The target is an HTH cro/C1-type domain-containing protein from Rhodospirillales.

Target sequence: MTEAEIETAIASDPDASPLTETEGMALRLQAVRKRLGLSQPEFAERFHIPVGTLRDWEQARRRIDAAAWAYIQVIDNEPEAVLRALQAA

Starting nanobody, numbered sequentially along the chain: DVQLVESGGGLVQAGGSLGLSCAASGTTISKAWVGWYRQAPGKQREMVATSLPGGIAIYADSAKGRFTISRDNAKNTVYLQMNSLKPEDTAVYYCNYIRFGDGGPDEEYWGQGTQVTVSS

Every structure and outcome here is computed rather than measured, resting on a model's assessment of the predicted interface.

## Variant 1

What happens when the binder takes Thr50 to Val, Pro53 to Phe and Asp102 to Glu? Thr50 touches target Ala67, Asp102 touches target Pro50, and Pro53 makes no lasting contact.

Prediction: The variant ranks far lower than the starting design, which remains the reference. The model finds no reliable binding arrangement, and no single mutation can be blamed.

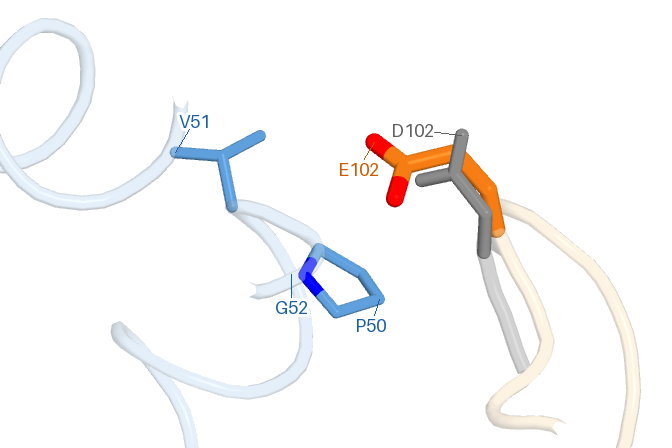
Asp102 to Glu near target Pro50, Val51 and Gly52, with the old side chain gray, the new one orange and target residues blue. Throughout, dashed lines are the polar contacts of just the one model drawn; some don't hold up in repeat predictions, and the text doesn't count them.

## Variant 2

How does the binder fare with Trp33 to Val and Thr50 to Tyr? Trp33, in CDR1, lies against Ala67, Ala68 and Tyr71 of a target helix, and Thr50, in CDR2, also meets Ala67.

Prediction: By the model, it is far less likely to bind, and its placement is uncertain. Valine may cover too little of the helix, or tyrosine may crowd it.

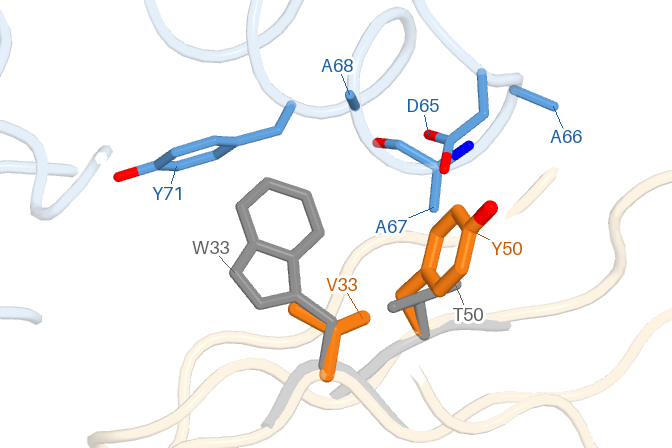
Trp33 to Val and Thr50 to Tyr, overlaid on the reference pose near target Ala67, Ala68 and Tyr71.

## Variant 3

What about Trp33 to Tyr with Ile56 to Leu? Binder Trp33 covers target Ala67, Ala68 and Tyr71, while Ile56, in CDR2, rests on target Ala85 and Leu86.

Prediction: This pair ranks far lower, with no dependable pose. Both mutations are conservative, which suggests that exact shape matters at one or both sites.

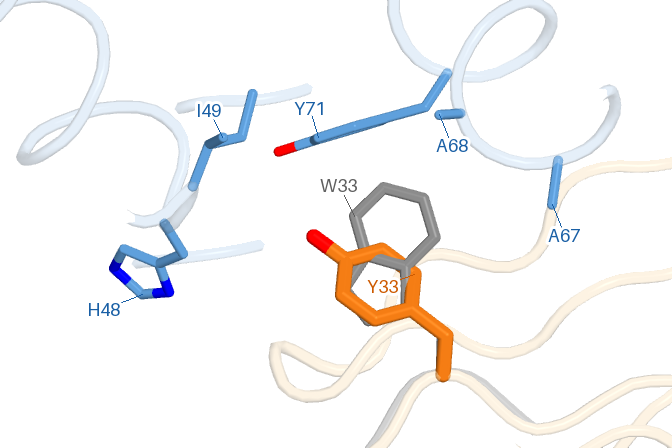
Trp33 to Tyr, overlaid on the reference pose near target Ala67, Ala68 and Tyr71.

## Variant 4

What does Ile58 to Val do in CDR2? The isoleucine sits against target Ala70, Tyr71 and Val74.

Prediction: The variant ranks higher and becomes the reference. Val58 keeps target Ala70 and Tyr71 but loses Val74, and binder Ile56 now reaches Tyr71. A smaller hydrophobic side chain may let the loop settle better against the helix.

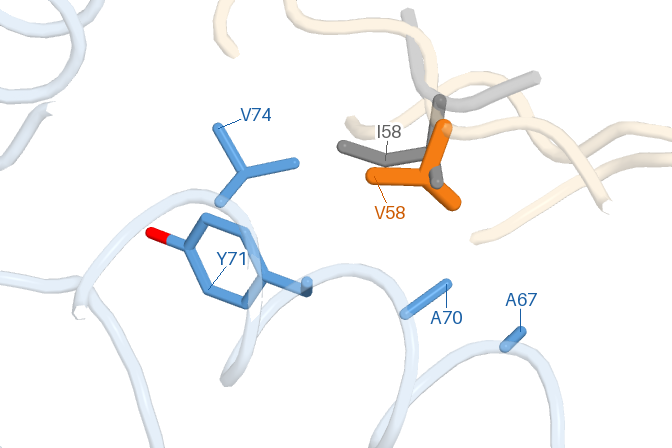
Ile58 to Val beside target Ala70, Tyr71 and Val74.

## Variant 5

What follows from Trp33 to Phe with Gly101 to Leu? Binder Trp33 contacts target Ala67, Ala68 and Tyr71, and the backbone of Gly101, in CDR3, hydrogen-bonds to target Thr53.

Prediction: The model rates this binder far less likely to bind and cannot place it reliably. The smaller ring, a less flexible loop or both could be responsible.

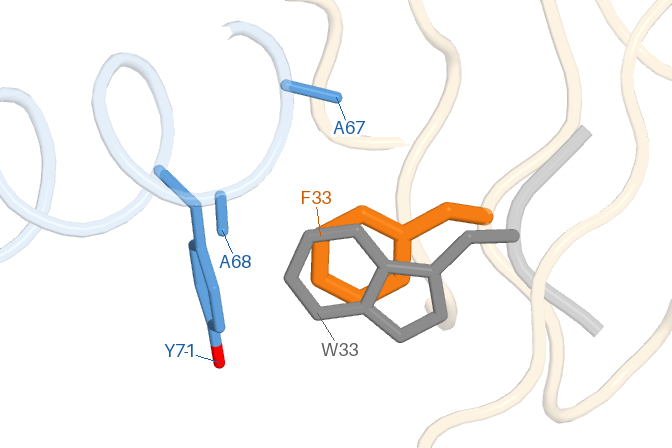
Trp33 to Phe beside target Ala67, Ala68 and Tyr71.

## Variant 6

How do Trp33 to Phe, Thr50 to Ser and Val58 to Leu combine in the binder? On the target, the tryptophan touches Ala67, Ala68 and Tyr71, the threonine Ala67, and the valine Ala70 and Tyr71.

Prediction: Together they rank far lower, and no clear pose emerges. All three face one helix, so the fit against it may be disturbed.

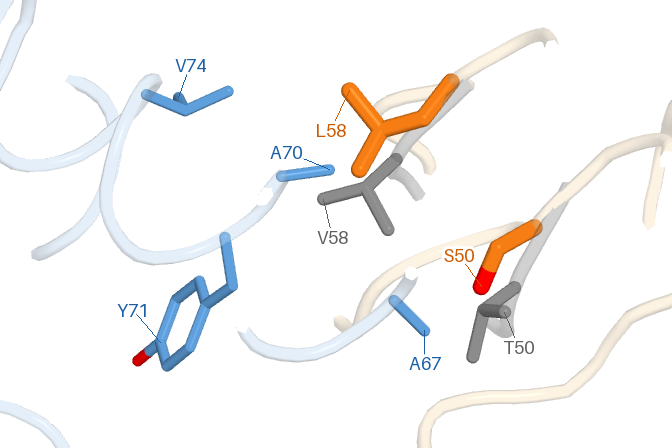
Val58 to Leu and Thr50 to Ser near target Ala67, Ala70, Tyr71 and Val74.

## Variant 7

What does Trp33 to Phe do alone, changing the binder ring that covers target Ala67, Ala68 and Tyr71?

Prediction: It ranks far lower and leaves the pose unresolved. In this background, the interface seems to depend on tryptophan's broader surface.

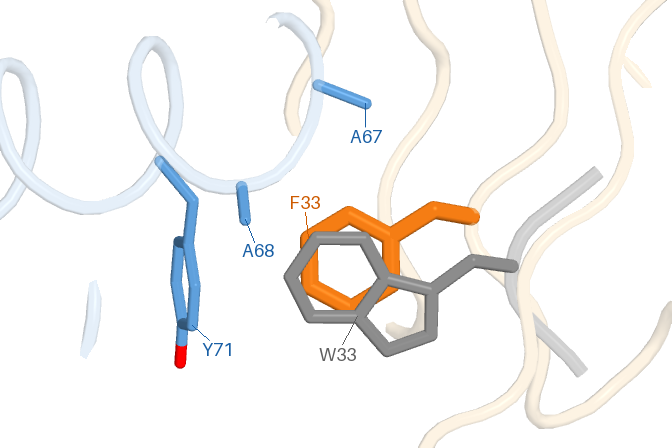
Trp33 to Phe facing target Ala67, Ala68 and Tyr71.

## Variant 8

What if CDR3 takes Phe100 to Ile and Asp102 to Leu? Phe100 nestles against target Pro50, Thr53 and Trp57. Asp102 touches target Pro50 and hydrogen-bonds to the backbone of target Gly52.

Prediction: Binding is far less likely, by the model, which settles on no arrangement. Losing the flat ring, the hydrogen bond or both may explain this.

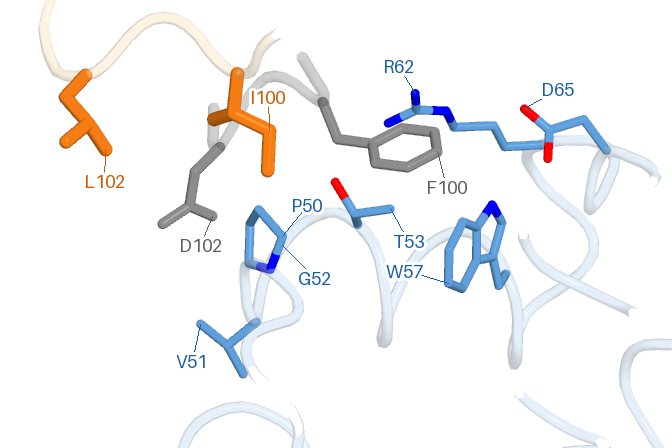
Phe100 to Ile and Asp102 to Leu, overlaid on the reference pose near target Pro50, Gly52, Thr53 and Trp57.

## Variant 9

How does Asp106 to Pro fare? This CDR3 aspartate forms a salt bridge with target Arg62.

Prediction: The variant ranks far lower, without a trustworthy pose. Proline removes the charge and restricts the backbone, which this version of the loop may not tolerate.

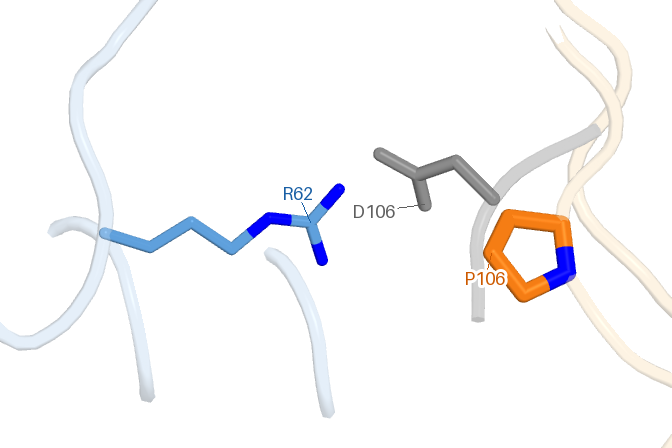
Asp106 to Pro, overlaid on the reference pose near target Arg62.

## Variant 10

What happens to the binder with Trp33 to Phe, Phe100 to Tyr and Gly101 to Leu? Trp33 meets target Ala67, Ala68 and Tyr71, Phe100 meets target Pro50, Thr53 and Trp57, and Gly101 hydrogen-bonds through its backbone to that Thr53.

Prediction: The variant ranks higher, and all three mutations enter the reference. Tyr100 keeps the ring's contacts and adds a hydrogen bond to target Asp65. Phe33 loses target Ala68, and Leu101 only grazes target Thr53 and Arg62. Binder Met47 leaves target Ala67, and binder Ile56 leaves target Tyr71 and Val82.

Only Tyr100 separates this design from variant 5, so it makes the difference here. Its hydroxyl probably anchors CDR3 well enough to accommodate the other mutations.

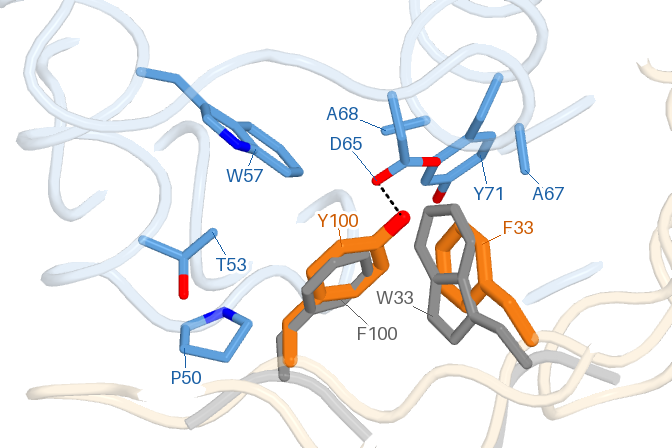
Phe100 to Tyr and Trp33 to Phe among target Pro50, Thr53, Trp57, Asp65, Ala67 and Tyr71.

## Variant 11

What comes of Leu101 to Ser, at a CDR3 position that just brushes target Thr53 and Arg62?

Prediction: It ranks lower. The binder gains backbone hydrogen bonds from Ser101 to target Thr53 and from Gly104 to target Arg62, so the contacts do not explain the drop.

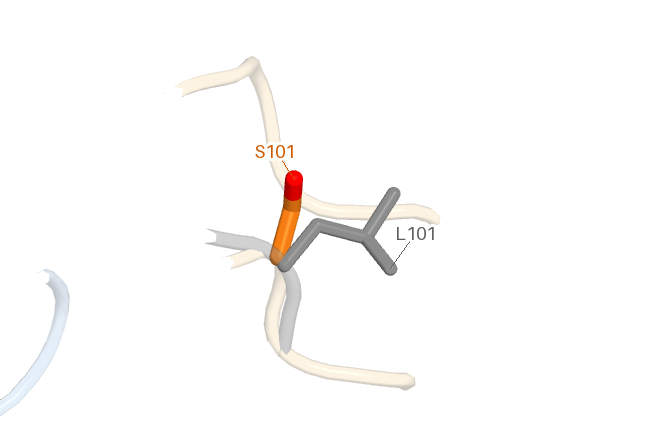
Leu101 to Ser, with no target residue near enough to draw.

## Variant 12

What does Asp106 to Gln do, where the binder forms its salt bridge with target Arg62?

Prediction: By the model, the variant is less likely to bind. Neutral Gln106 hardly reaches the arginine, apparently giving up the charge attraction with little in return.

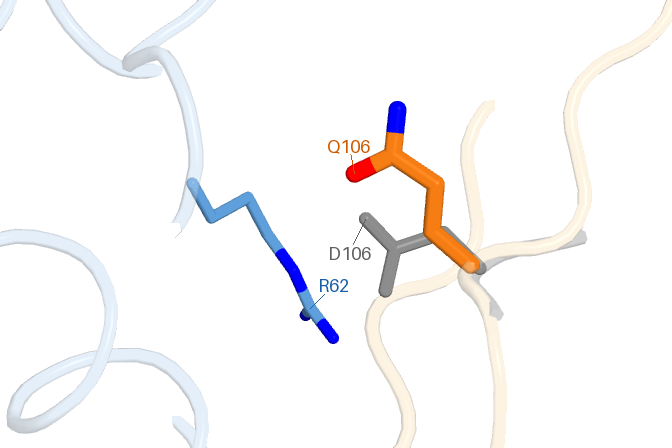
Asp106 to Gln beside target Arg62.

## Variant 13

How does CDR3 respond to Gly103 to Glu with Asp106 to Pro? Gly103 lightly touches target Arg62, the salt-bridge partner of Asp106.

Prediction: This variant ranks higher and becomes the reference. Pro106 rests against the arginine, while Glu103 has no consistent contact. Binder Leu101 and Gly104 gain backbone hydrogen bonds to target Thr53 and Arg62 respectively, and binder Asp102 leaves target Pro50.

Proline may hold the loop in a shape that favors those bonds. Given variant 9, any benefit appears to depend on Glu103 or on the mutations from variant 10.

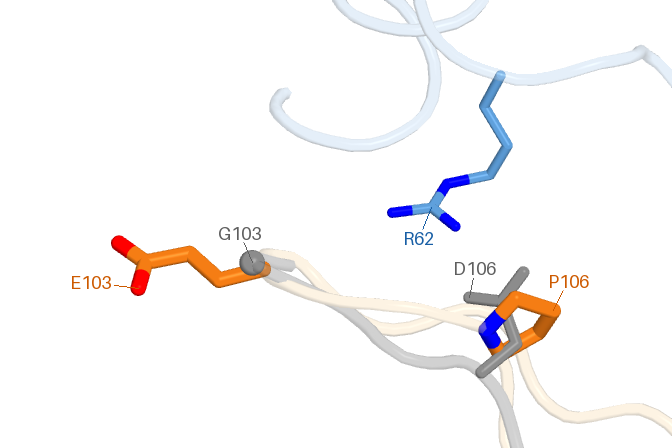
Asp106 to Pro and Gly103 to Glu near target Arg62.

## Variant 14

What about Leu101 to Arg with Pro106 to Asp? The backbone of binder Leu101 hydrogen-bonds to target Thr53, and Pro106 leans on target Arg62.

Prediction: The pair ranks far lower. The backbone bond persists, the salt bridge returns and binder Asp102 regains target Pro50, while binder Met47 loses target Ala66. These contacts hardly explain the fall. A positive charge near target Arg62, or a looser loop, may contribute.

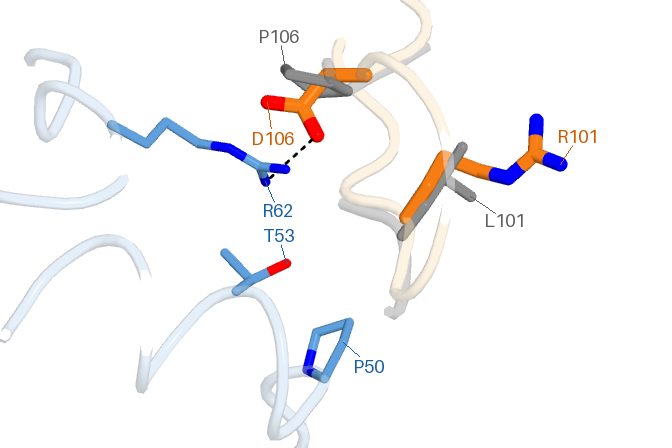
Leu101 to Arg and Pro106 to Asp near target Pro50, Thr53 and Arg62.

## Variant 15

What is the effect of Tyr100 to Lys? The binder's tyrosine lies against target Pro50, Thr53, Trp57 and Asp65, hydrogen-bonding to the last.

Prediction: The variant is far less likely to bind, by the model, and has no reliable placement. Lysine could in principle pair with the aspartate, but probably cannot replace the ring's packing.

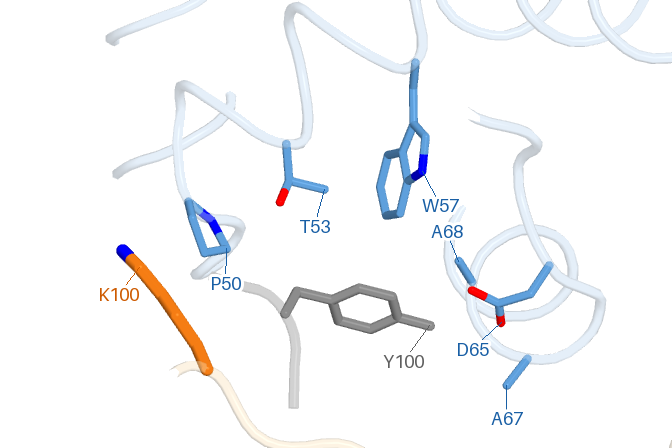
Tyr100 to Lys, overlaid on the reference pose near target Pro50, Thr53, Trp57 and Asp65.

## Variant 16

And Tyr100 to Ile, replacing the same binder ring beside target Pro50, Thr53, Trp57 and Asp65?

Prediction: This also ranks far lower, with an uncertain pose. Isoleucine lacks both ring and hydroxyl, suggesting that hydrophobicity alone is insufficient.

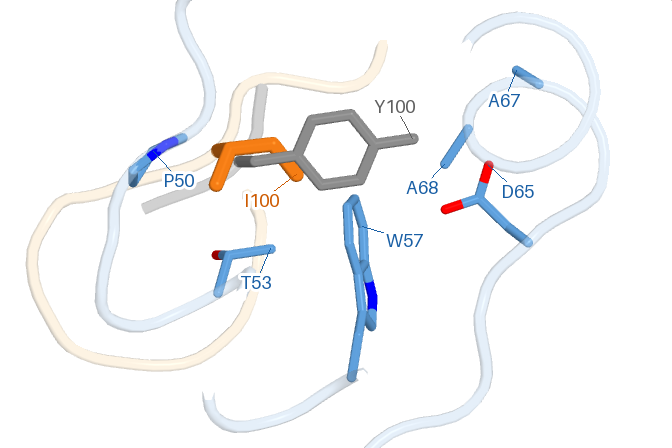
Tyr100 to Ile, overlaid on the reference pose near target Pro50, Thr53, Trp57 and Asp65.

## Variant 17

How does the binder fare with Val58 to Trp, Leu101 to Phe and Pro105 to Glu? Val58 now touches target Ala70 and Val74, the Leu101 backbone bonds to target Thr53, and Pro105 skims target Arg62.

Prediction: It ranks far lower, and no convincing complex emerges. Tryptophan may be too bulky against the helix, though either CDR3 mutation could also matter.

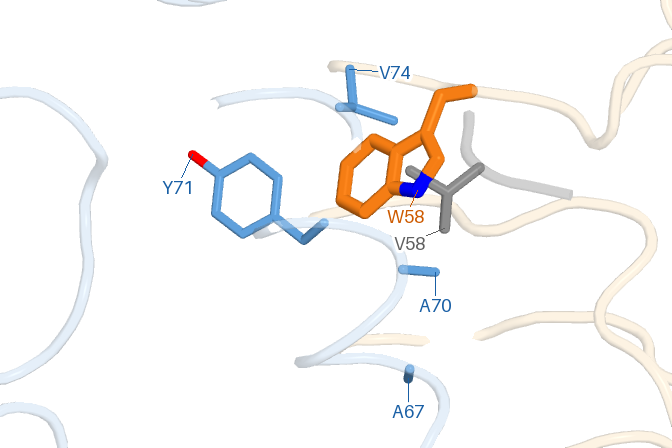
Val58 to Trp beside target Ala67, Ala70, Tyr71 and Val74.

## Variant 18

What happens with Pro106 to Arg, where the binder's proline sits against target Arg62?

Prediction: The model finds it less likely to bind. Arg106 forms a salt bridge with target Asp65 instead, which may not make up for proline's packing and rigidity.

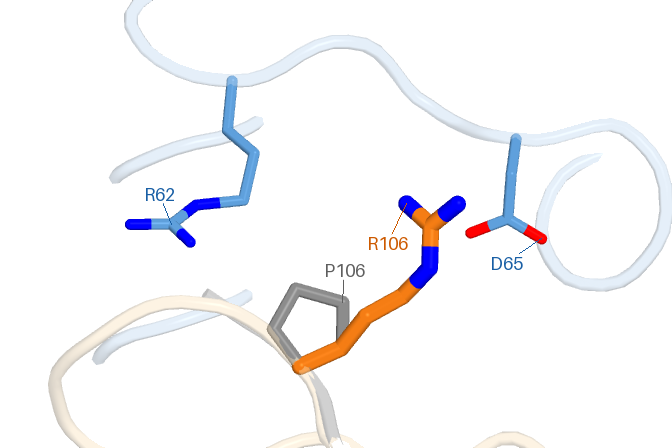
Pro106 to Arg near target Arg62 and Asp65.

## Which design ranks highest?

Variant 13 does, ranking far higher than the start, with a confidently predicted interface. It carries Trp33 to Phe, Ile58 to Val, Phe100 to Tyr, Gly101 to Leu, Gly103 to Glu and Asp106 to Pro.

Final sequence: DVQLVESGGGLVQAGGSLGLSCAASGTTISKAFVGWYRQAPGKQREMVATSLPGGIAVYADSAKGRFTISRDNAKNTVYLQMNSLKPEDTAVYYCNYIRYLDEGPPEEYWGQGTQVTVSS

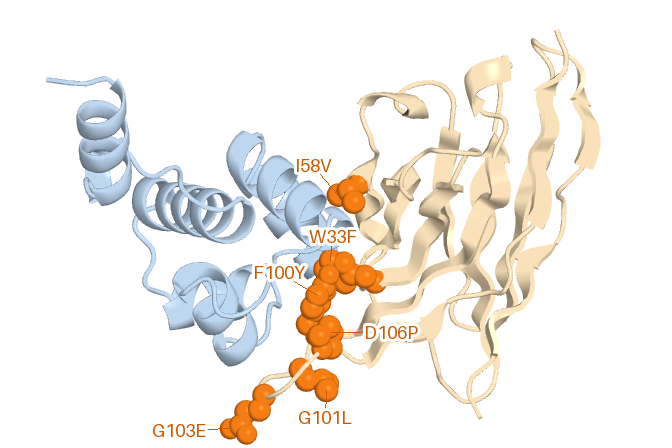
The final complex, with the target pale blue, the binder pale orange and side chains that differ from the start as orange spheres.

## What does this target want from a binder?

The predictions favor an aromatic ring at binder position 100, especially tyrosine, which fits against target Pro50, Thr53 and Trp57 and hydrogen-bonds to target Asp65. They also favor a largely hydrophobic face, formed by binder Phe33, Met47, Thr50, Leu52, Ile56 and a compact Val58, over target Ala66, Ala67, Ala70, Tyr71, Val74, Ala85 and Leu86. Binder position 33 appears to need a ring, and phenylalanine ranks well there only alongside Tyr100.

In the preferred CDR3, Leu101 and Gly104 make backbone hydrogen bonds to target Thr53 and Arg62, and Asp102 bonds to the backbone of target Val51 and Gly52. Binder Pro106 suits this final loop, although it ranks poorly in the original one.

The predictions disfavor lysine or isoleucine at binder position 100, serine at 101, and glutamine or arginine at 106. Bulk at 58 and arginine at 101 are also suspect, though tested only in combinations. An added hydrogen bond or salt bridge does not by itself ensure a higher rank.